The target was a methyltransferase from Sordariomycetes fungi, possibly a single domain of the enzyme. Its binding site comprised the edge and face of a β-sheet, together with neighbouring helices and loops.

Target sequence: MSLPARSDDDTLHPDSYLSQWCKCCFEAGQNLGRPVFPTTEYNNYLAAAGFEGIVEVQCKWPTKAWPRDKHFKELGNWTRANIAGGLDGLSLDYFTRSLGWTAEETRVFCAHTRKDMENPKIHAYWPIYFVYGRKPLTAE

Starting minibinder, 81 residues: SKYVMIFQNPGAIFIVDMERLELSIIAEGINAFHYLGYRQMVEEMKRRGRISEREYRIMLRLAEKLREKVLSGDHNKRFRV

The two are predicted to dock like this:
């Protein structure tokens, strides 16, 4: 489950449907036993397994093609398509199972959330975290 | 060498085995975020001088196969070039 969307220019209001949707997904995921672990825990796991050159990467993936930069526009097109294709299904699964919502309530909420995702004036992004490392060859 | 990439959100582990020229993905599914994450990590490792030009080209070929799987809905999480 992605971390909640954010914006750096206050165009994503905390009371918006998109912000509320992100909060609901995060809470539902935690109730279903899917906590978000700090990336420093991944560093420890990799080091213990013999990986070296461990690097943490933090980046911002736009929710849609709102940036003017070509690279970020392409990222935004991919993220928008990915989320739009799974929005209703994920929400129905999470909200009804974990939060006690009806399917009808969830669908109405998703329609509003989709409008926020499509609104070009909302400059939102997904905070994305990775860790990578290299393990030298063994006698495999 | 083996390279690992851990994606915190969505939770995924990518393992690239440079002897087998193989990408293995441990995740509940494969979607665009997995492709984007893998591709970005390959570019990041190249930018930081962590992989050779040969390794970079192999990892890009694996990225293209991952892209195809995402677009076609193929759930095979282990493949080679």

In the starting model, the binder's first strand and adjoining loop paired with the target backbone from Tyr129 to Lys135, while its first helix lay against target Trp61, Trp78 and Tyr132. None of these binders was made or assayed, and all structures and binding effects are predictions. Each step mutated the incumbent, the best design up to that point, and was compared with it.

In step 1, what Ala32→Leu + Leu71→Tyr did was reduce predicted binding. Binder Ala32 and Leu71 had both rested on target Trp78, and the Ala32 backbone had hydrogen-bonded to target Asn82. Leu32 instead met target Gly86, and Tyr71 only grazed the surface. The larger side chains may have fitted poorly against this target helix.

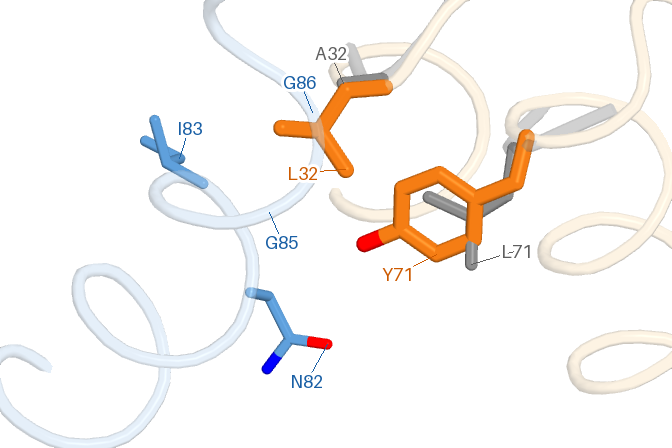
Ala32→Leu + Leu71→Tyr near target Asn82, Ile83, Gly85 and Gly86, with the old binder overlaid on the new pose, old side chains gray, new ones orange and target residues blue. In every panel, a dashed line is a polar contact in that particular model; some don't hold up in repeat predictions, and the text doesn't count them.

The Lys2→Glu + Glu44→Asp variant of step 2 showed better predicted binding and became the incumbent. Binder position 2 kept its backbone bond to target Lys135 despite the charge reversal. In the first helix, the shorter Asp44 exchanged target Val57 for Phe130 and gained a hydrogen bond to target Tyr132. Binder Gln8 and Asn9 also gained hydrogen bonds, so improved polar pairing may have helped, although neither mutation was isolated.

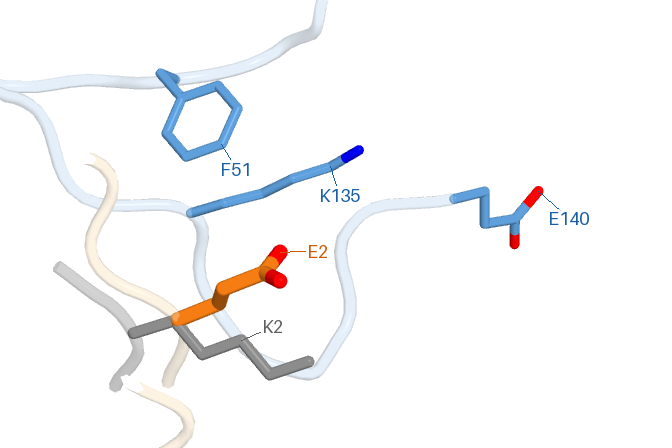
Lys2→Glu beside target Phe51, Lys135 and Glu140.

In step 3, Val4→Asp + Leu60→Met left computed binding essentially unchanged and was not retained. On the binder strand, Asp4 lost valine's contact with target Leu46 but kept Phe51 and the backbone bond to Gly133, suggesting that pairing mattered more here than hydrophobicity. Binder position 60 made no lasting target contact in either form.

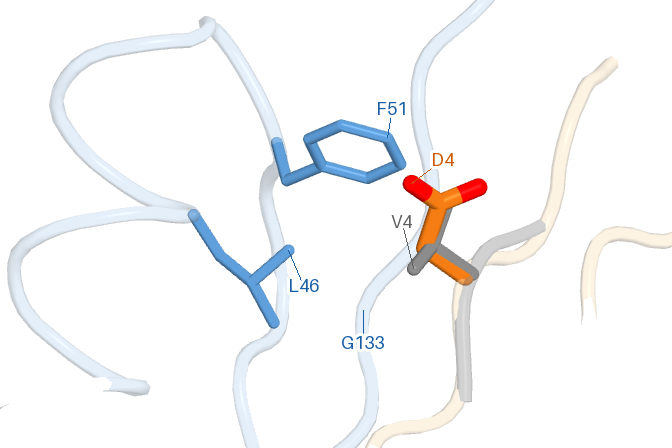
Val4→Asp beside target Leu46, Phe51 and Gly133.

Engineered into the incumbent in step 4, Glu2→Asn + Gln40→Glu + Arg50→Ala tightened predicted binding. Binder Asn2 kept the backbone pairing and added contact with target Leu137. In the first helix, Glu40 gave up a hydrogen bond to target Trp61 and lay against Cys59 as well as Phe130. Loop residue Ala50 lost arginine's bond to the target Gly53 backbone. These mixed changes did not reveal the source of the gain. All three mutations were carried forward, alongside Asp44.

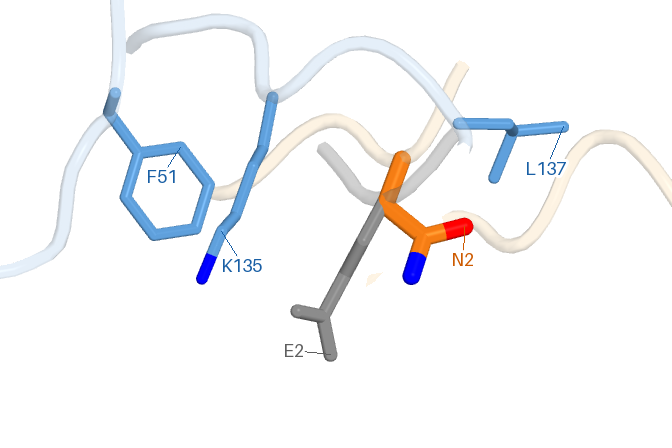
Glu2→Asn beside target Phe51, Lys135 and Leu137.

In step 5, Asn2→Phe + Asn9→Lys + Arg48→Gln was predicted to weaken binding greatly. Binder Phe2 reproduced the previous contacts, but loop residue Lys9 traded a hydrogen bond to the target Pro127 backbone for contact with Ser2, Trp126 and Ile128. Binder Gln48 no longer reached target Val55. Placing a charge beside hydrophobic side chains may have contributed.

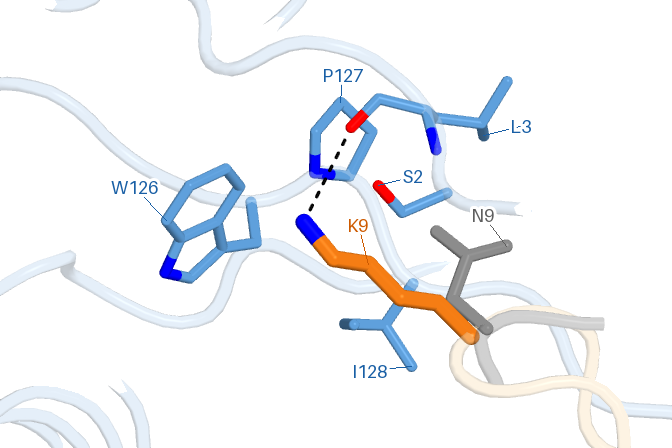
Asn9→Lys among target Ser2, Trp126, Pro127 and Ile128.

The effect of Leu36→His + Arg67→Tyr, in step 6, was to reduce modelled binding sharply. In the binder's first helix, His36 touched the same target residues as leucine, namely Trp61, Leu75 and Trp78, but its polar ring probably suited that nonpolar patch less well. In the second helix, Tyr67 lost arginine's contact with target Trp78, another possible cause.

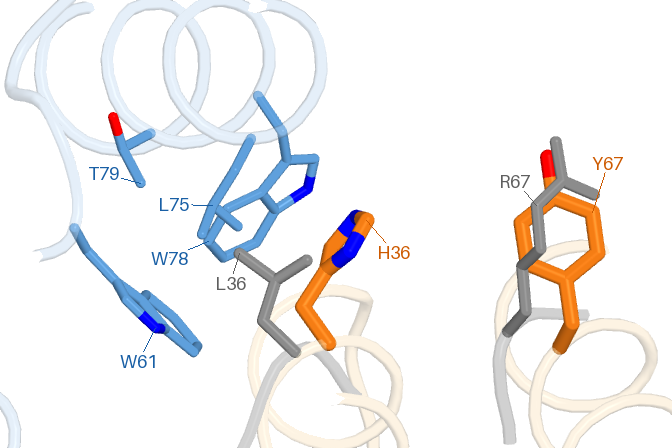
Leu36→His + Arg67→Tyr with target Trp61, Leu75, Trp78 and Thr79.

The Ile6→Val + Phe33→Lys + Met41→Gln variant of step 7 showed much poorer predicted binding. Binder Phe33, in the first helix, had occupied a pocket formed by target Trp61, Thr79, Asn82, Ile83, Trp126 and Ile128, of which lysine retained only Asn82. The shorter Val6 lost target Leu46, while Gln41 kept methionine's neighbours. Vacating the largely hydrophobic pocket was a likely cost.

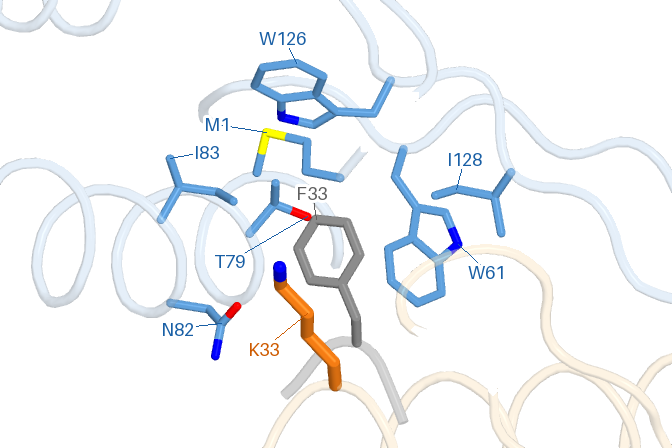
Phe33→Lys with target Trp61, Asn82, Ile83, Trp126 and Ile128.

In step 8, Tyr35→Asp + Glu40→Gln + Arg48→Lys markedly weakened computed binding. Along the binder's first helix, Asp35 offered target Trp78 a carboxylate in place of an aromatic ring, Gln40 moved from target Cys59 and Phe130 to Leu75, and Lys48 lost target Val55. The binder shifted, and its Phe7 left target Trp61 and Ile128, suggesting that helix mutations could unsettle the strand.

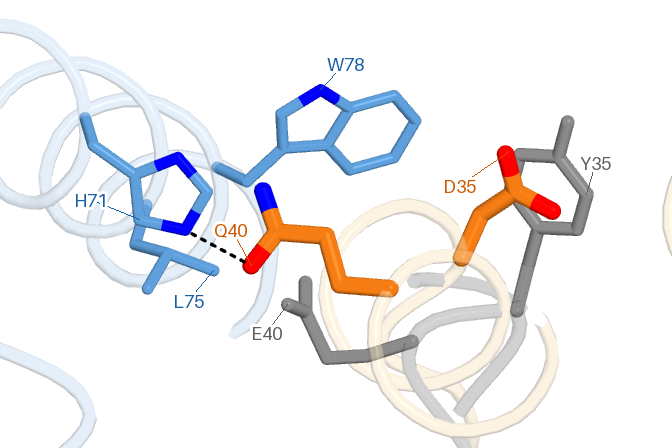
Glu40→Gln + Tyr35→Asp near target His71, Leu75 and Trp78, with the old binder overlaid on the new pose.

Introduced in step 9, Phe33→Glu + Arg39→Ile loosened predicted binding severely. Binder Glu33 touched target Trp61 and hydrogen-bonded to Asn82 but missed the rest of the pocket, and Ile39 could not replace arginine's salt bridge to target Glu74. The pair apparently put charge where nonpolar packing was preferred and removed it where it had a partner.

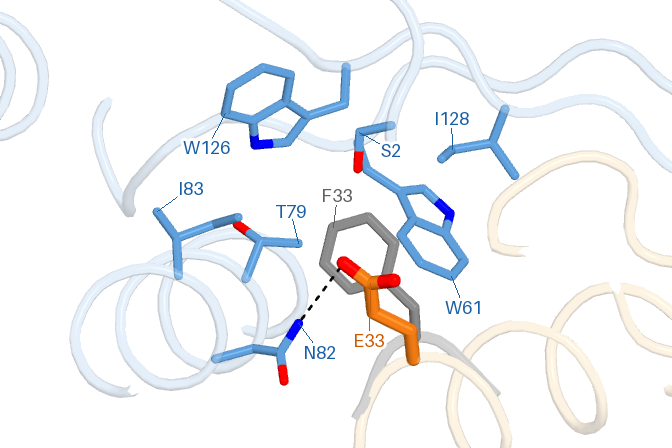
Phe33→Glu with target Trp61, Thr79, Asn82, Ile83 and Trp126.

In step 10, Phe7→Gln + Met45→Phe was predicted to weaken binding. On the binder strand, Gln7 kept target Phe130 but lost Trp61 and Ile128, while in the helix Phe45 rested on target Tyr132 as methionine had. Loss of the ring at position 7, which had bordered the pocket holding binder Phe33, was the more evident explanation.

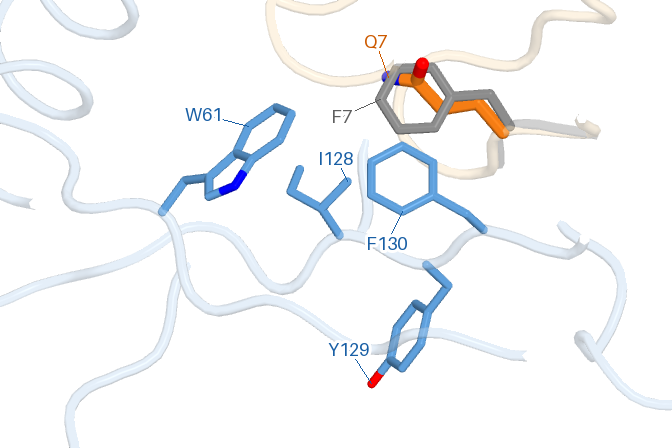
Phe7→Gln with target Trp61, Ile128, Tyr129 and Phe130.

What Val4→Asp + Ala50→Arg did in step 11 was leave modelled binding about as it was, and the incumbent stood. Binder Asp4 again preserved contact with target Phe51 and pairing with Gly133. Arg50 restored the loop's hydrogen bond to the target Gly53 backbone without net benefit, suggesting that this bond contributed little.

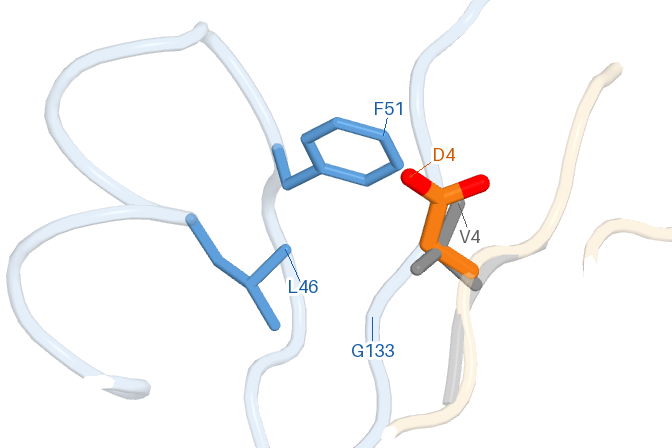
Val4→Asp with target Leu46, Phe51 and Gly133.

The Asn2→Ser + Tyr3→Asn variant of step 12 showed roughly unchanged predicted binding and was not kept. The backbone bond to target Lys135 passed from binder position 2 to position 3, which had previously lain against target Arg134, and Ser2 now hydrogen-bonded to that arginine. Binder Met5 replaced Val4 against target Phe51. The start of the strand appeared to slip by a residue into a comparable arrangement.

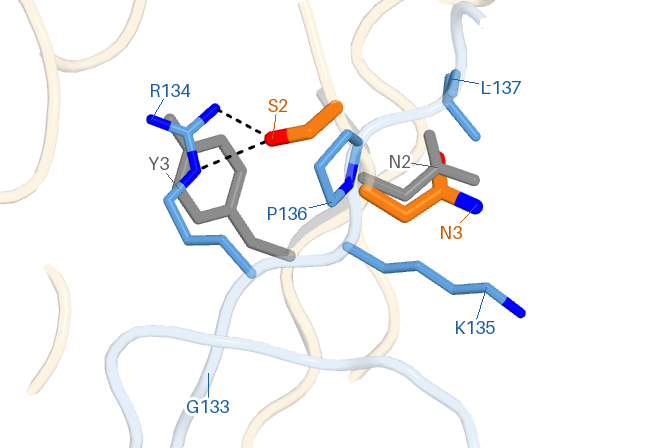
Asn2→Ser + Tyr3→Asn along target Gly133 to Leu137.

In step 13, Val4→Ala + Asp44→His left computed binding much the same, so the incumbent remained. Binder Ala4 maintained valine's contacts with target Phe51 and Gly133. Like aspartate, His44 hydrogen-bonded to target Tyr132, and it also reached Val57. The ability to bond to that tyrosine may have mattered more than negative charge.

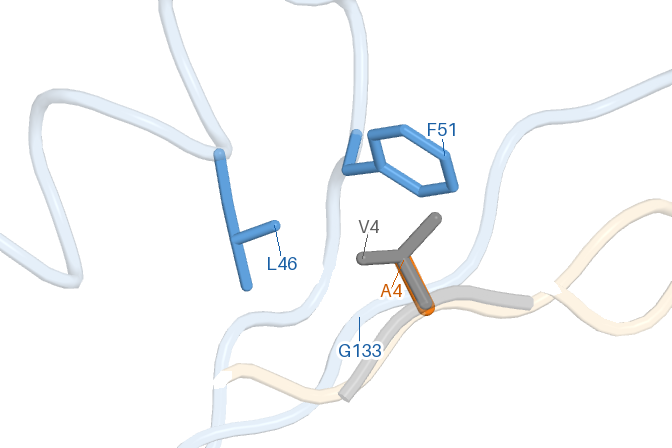
Val4→Ala beside target Leu46, Phe51 and Gly133.

Built into the incumbent in step 14, Phe33→Leu + Tyr35→Glu greatly loosened predicted binding. Binder Leu33 touched only Ile83 of the target pocket, and Glu35 lost tyrosine's contact with target Trp78. Both mutations removed flat aromatic surfaces, which probably complemented this tryptophan-rich region better than a branched or acidic side chain.

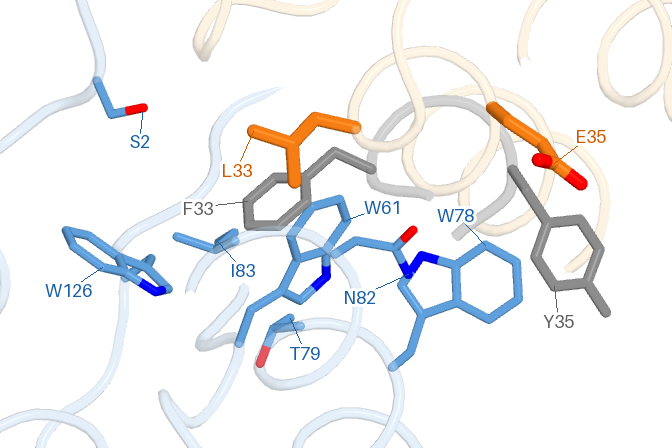
Phe33→Leu + Tyr35→Glu with target Trp61, Trp78, Ile83 and Trp126.

In step 15, Asn9→His + Phe33→Leu + Tyr35→Arg was computed to weaken binding. The binder repositioned, and His9 exchanged the bond to target Pro127 for hydrogen bonds to Tyr42 and the Tyr129 backbone. Binder Leu33 reached more of the pocket than in step 14 but still missed target Trp126 and Ile128, while Arg35 only brushed target Trp78. The new loop contacts may have partly offset the missing rings.

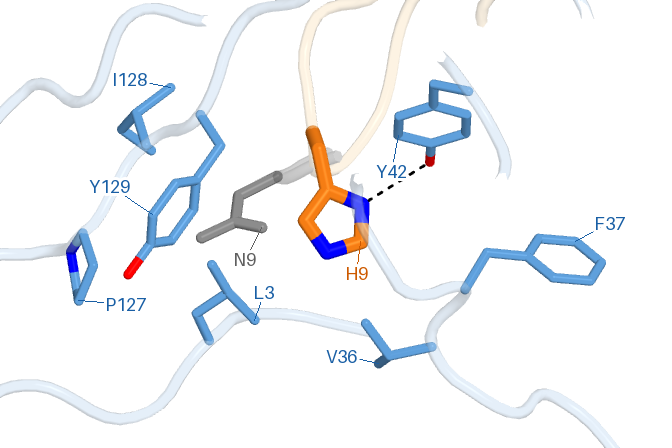
Asn9→His with target Leu3, Tyr42, Pro127 and Tyr129.

The effect of Phe33→Tyr + Arg39→Lys + Glu40→Asp, in step 16, was a large reduction in predicted binding. Binder Tyr33 hydrogen-bonded to target Asn82 but lost Ile83, Trp126 and Ile128, as though its hydroxyl prevented full seating. Lys39 did not sustain the salt bridge to target Glu74, and Asp40 left target Cys59 and Phe130 for a hydrogen bond to Trp61. Each mutation was chemically conservative, yet none preserved the earlier contacts in full.

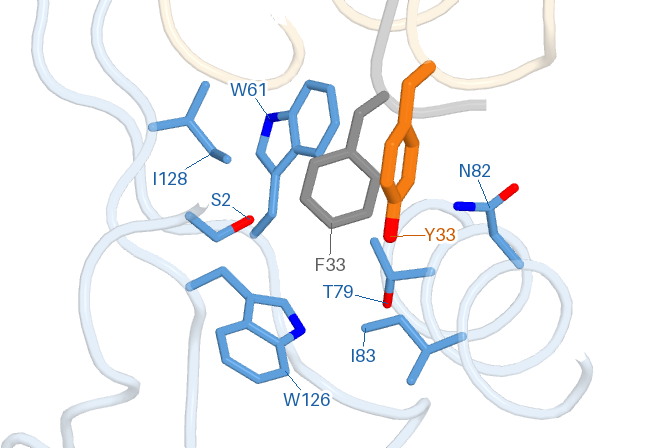
Phe33→Tyr with target Trp61, Asn82, Ile83, Trp126 and Ile128.

The Glu19→Leu + Asn31→Arg + Phe33→His variant of step 17 showed poorer modelled binding. In the binder loops, Leu19 stayed against target Leu137, whereas Arg31 largely lost asparagine's contact with target Asn82. His33 retained only Trp61 of the target pocket, suggesting that a smaller, more polar ring was an incomplete substitute for phenylalanine.

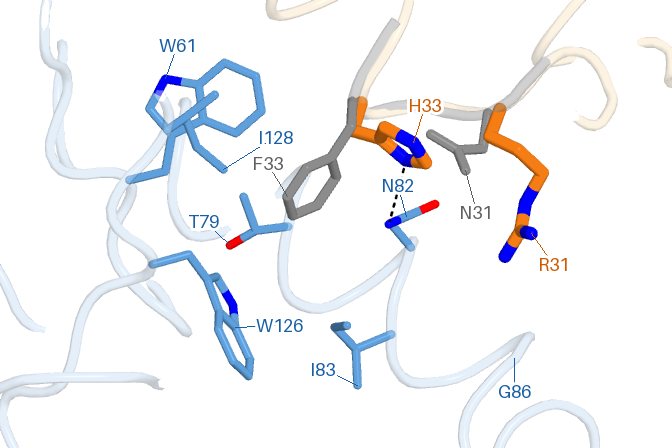
Phe33→His + Asn31→Arg with target Trp61, Asn82, Ile83 and Trp126.

In step 18, Val4→Phe + Glu19→Val + Arg39→Gly weakened predicted binding. Binder Phe4 left target Phe51 and Gly133 for Arg134, Val19 lost target Leu137, and Gly39 removed the salt bridge to target Glu74. Because a similar strand slip had been tolerated in step 12, the cost may have come from the other lost contacts or from glycine's low helix propensity.

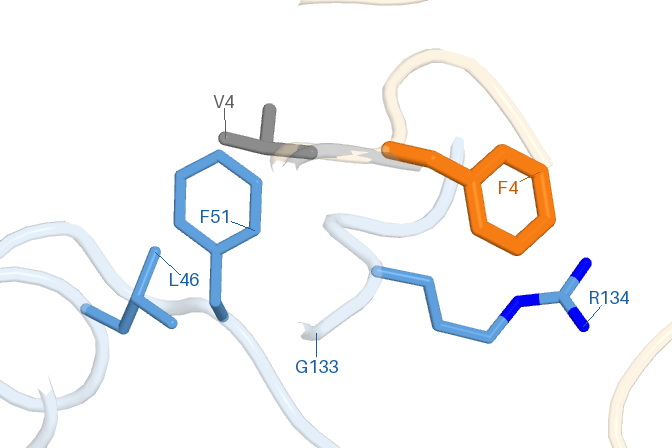
Val4→Phe with target Leu46, Phe51, Gly133 and Arg134.

Engineered into the incumbent in step 19, Met41→Asp + Asp44→Glu + Arg67→Glu loosened computed binding sharply. Binder positions 41 and 44 both left target Tyr132, with Asp41 hydrogen-bonding to target Trp61 and Glu44 to target His71. Glu67 lost target Trp78, and in the shifted pose binder Phe7 parted from target Trp61 and Ile128. Added negative charge against these aromatic surfaces plausibly displaced the binder.

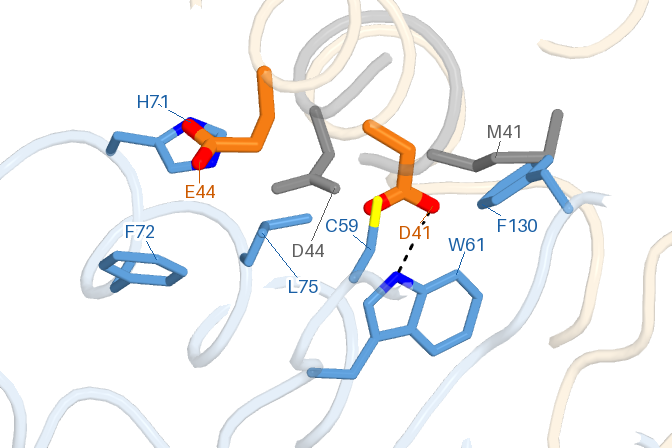
Met41→Asp + Asp44→Glu near target Cys59, Trp61, His71 and Phe130, with the old binder overlaid on the new pose.

The best design overall came from step 4. It differed from the start by Lys2→Asn + Gln40→Glu + Glu44→Asp + Arg50→Ala and was predicted to bind far better, with a confidently modelled interface.

Final sequence: SNYVMIFQNPGAIFIVDMERLELSIIAEGINAFHYLGYREMVEDMKRRGAISEREYRIMLRLAEKLREKVLSGDHNKRFRV

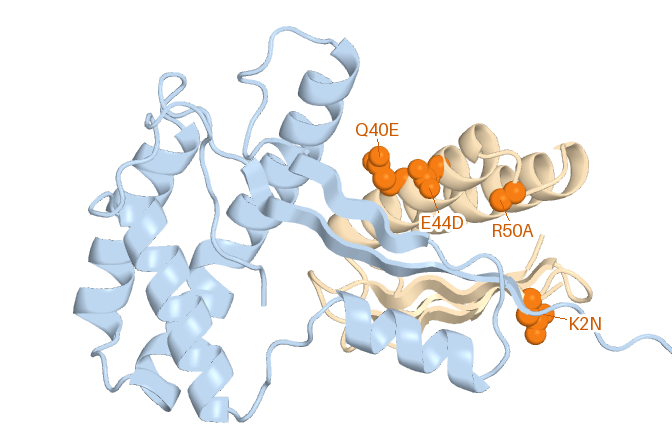
The whole final complex, with the target pale blue, the binder pale orange and side chains that differ from the start as orange spheres.

The predictions favored a binder that extended the target sheet through backbone bonds at positions 2, 4, 6 and 8 and covered the adjacent aromatic surface with nonpolar side chains. Because mutations were always combined, individual preferences remained inferences. The best supported was binder Phe33, in the pocket lined by target Trp61, Ile83 and Trp126, since every variant carrying lysine, glutamate, leucine, tyrosine or histidine there fared worse. Around it, the models favored hydrophobic Ile6, Phe7, Leu36 and Met41 on the binder, aromatic Tyr35 against target Trp78, a small residue at position 32, and Arg39 opposite target Glu74. They also favored Glu40 against the target sheet and a hydrogen-bonding residue at position 44, aspartate or histidine, beside target Tyr132.

Binder positions 2, 3 and 50 appeared more permissive, and position 4 accepted valine, alanine or aspartate. The changes to avoid, on these predictions, were polar or charged replacements within the central hydrophobic patch, added bulk at positions 32 and 71, and combinations that broke the Arg39 salt bridge or pulled binder Arg48 and Arg67 away from target Val55 and Trp78, respectively.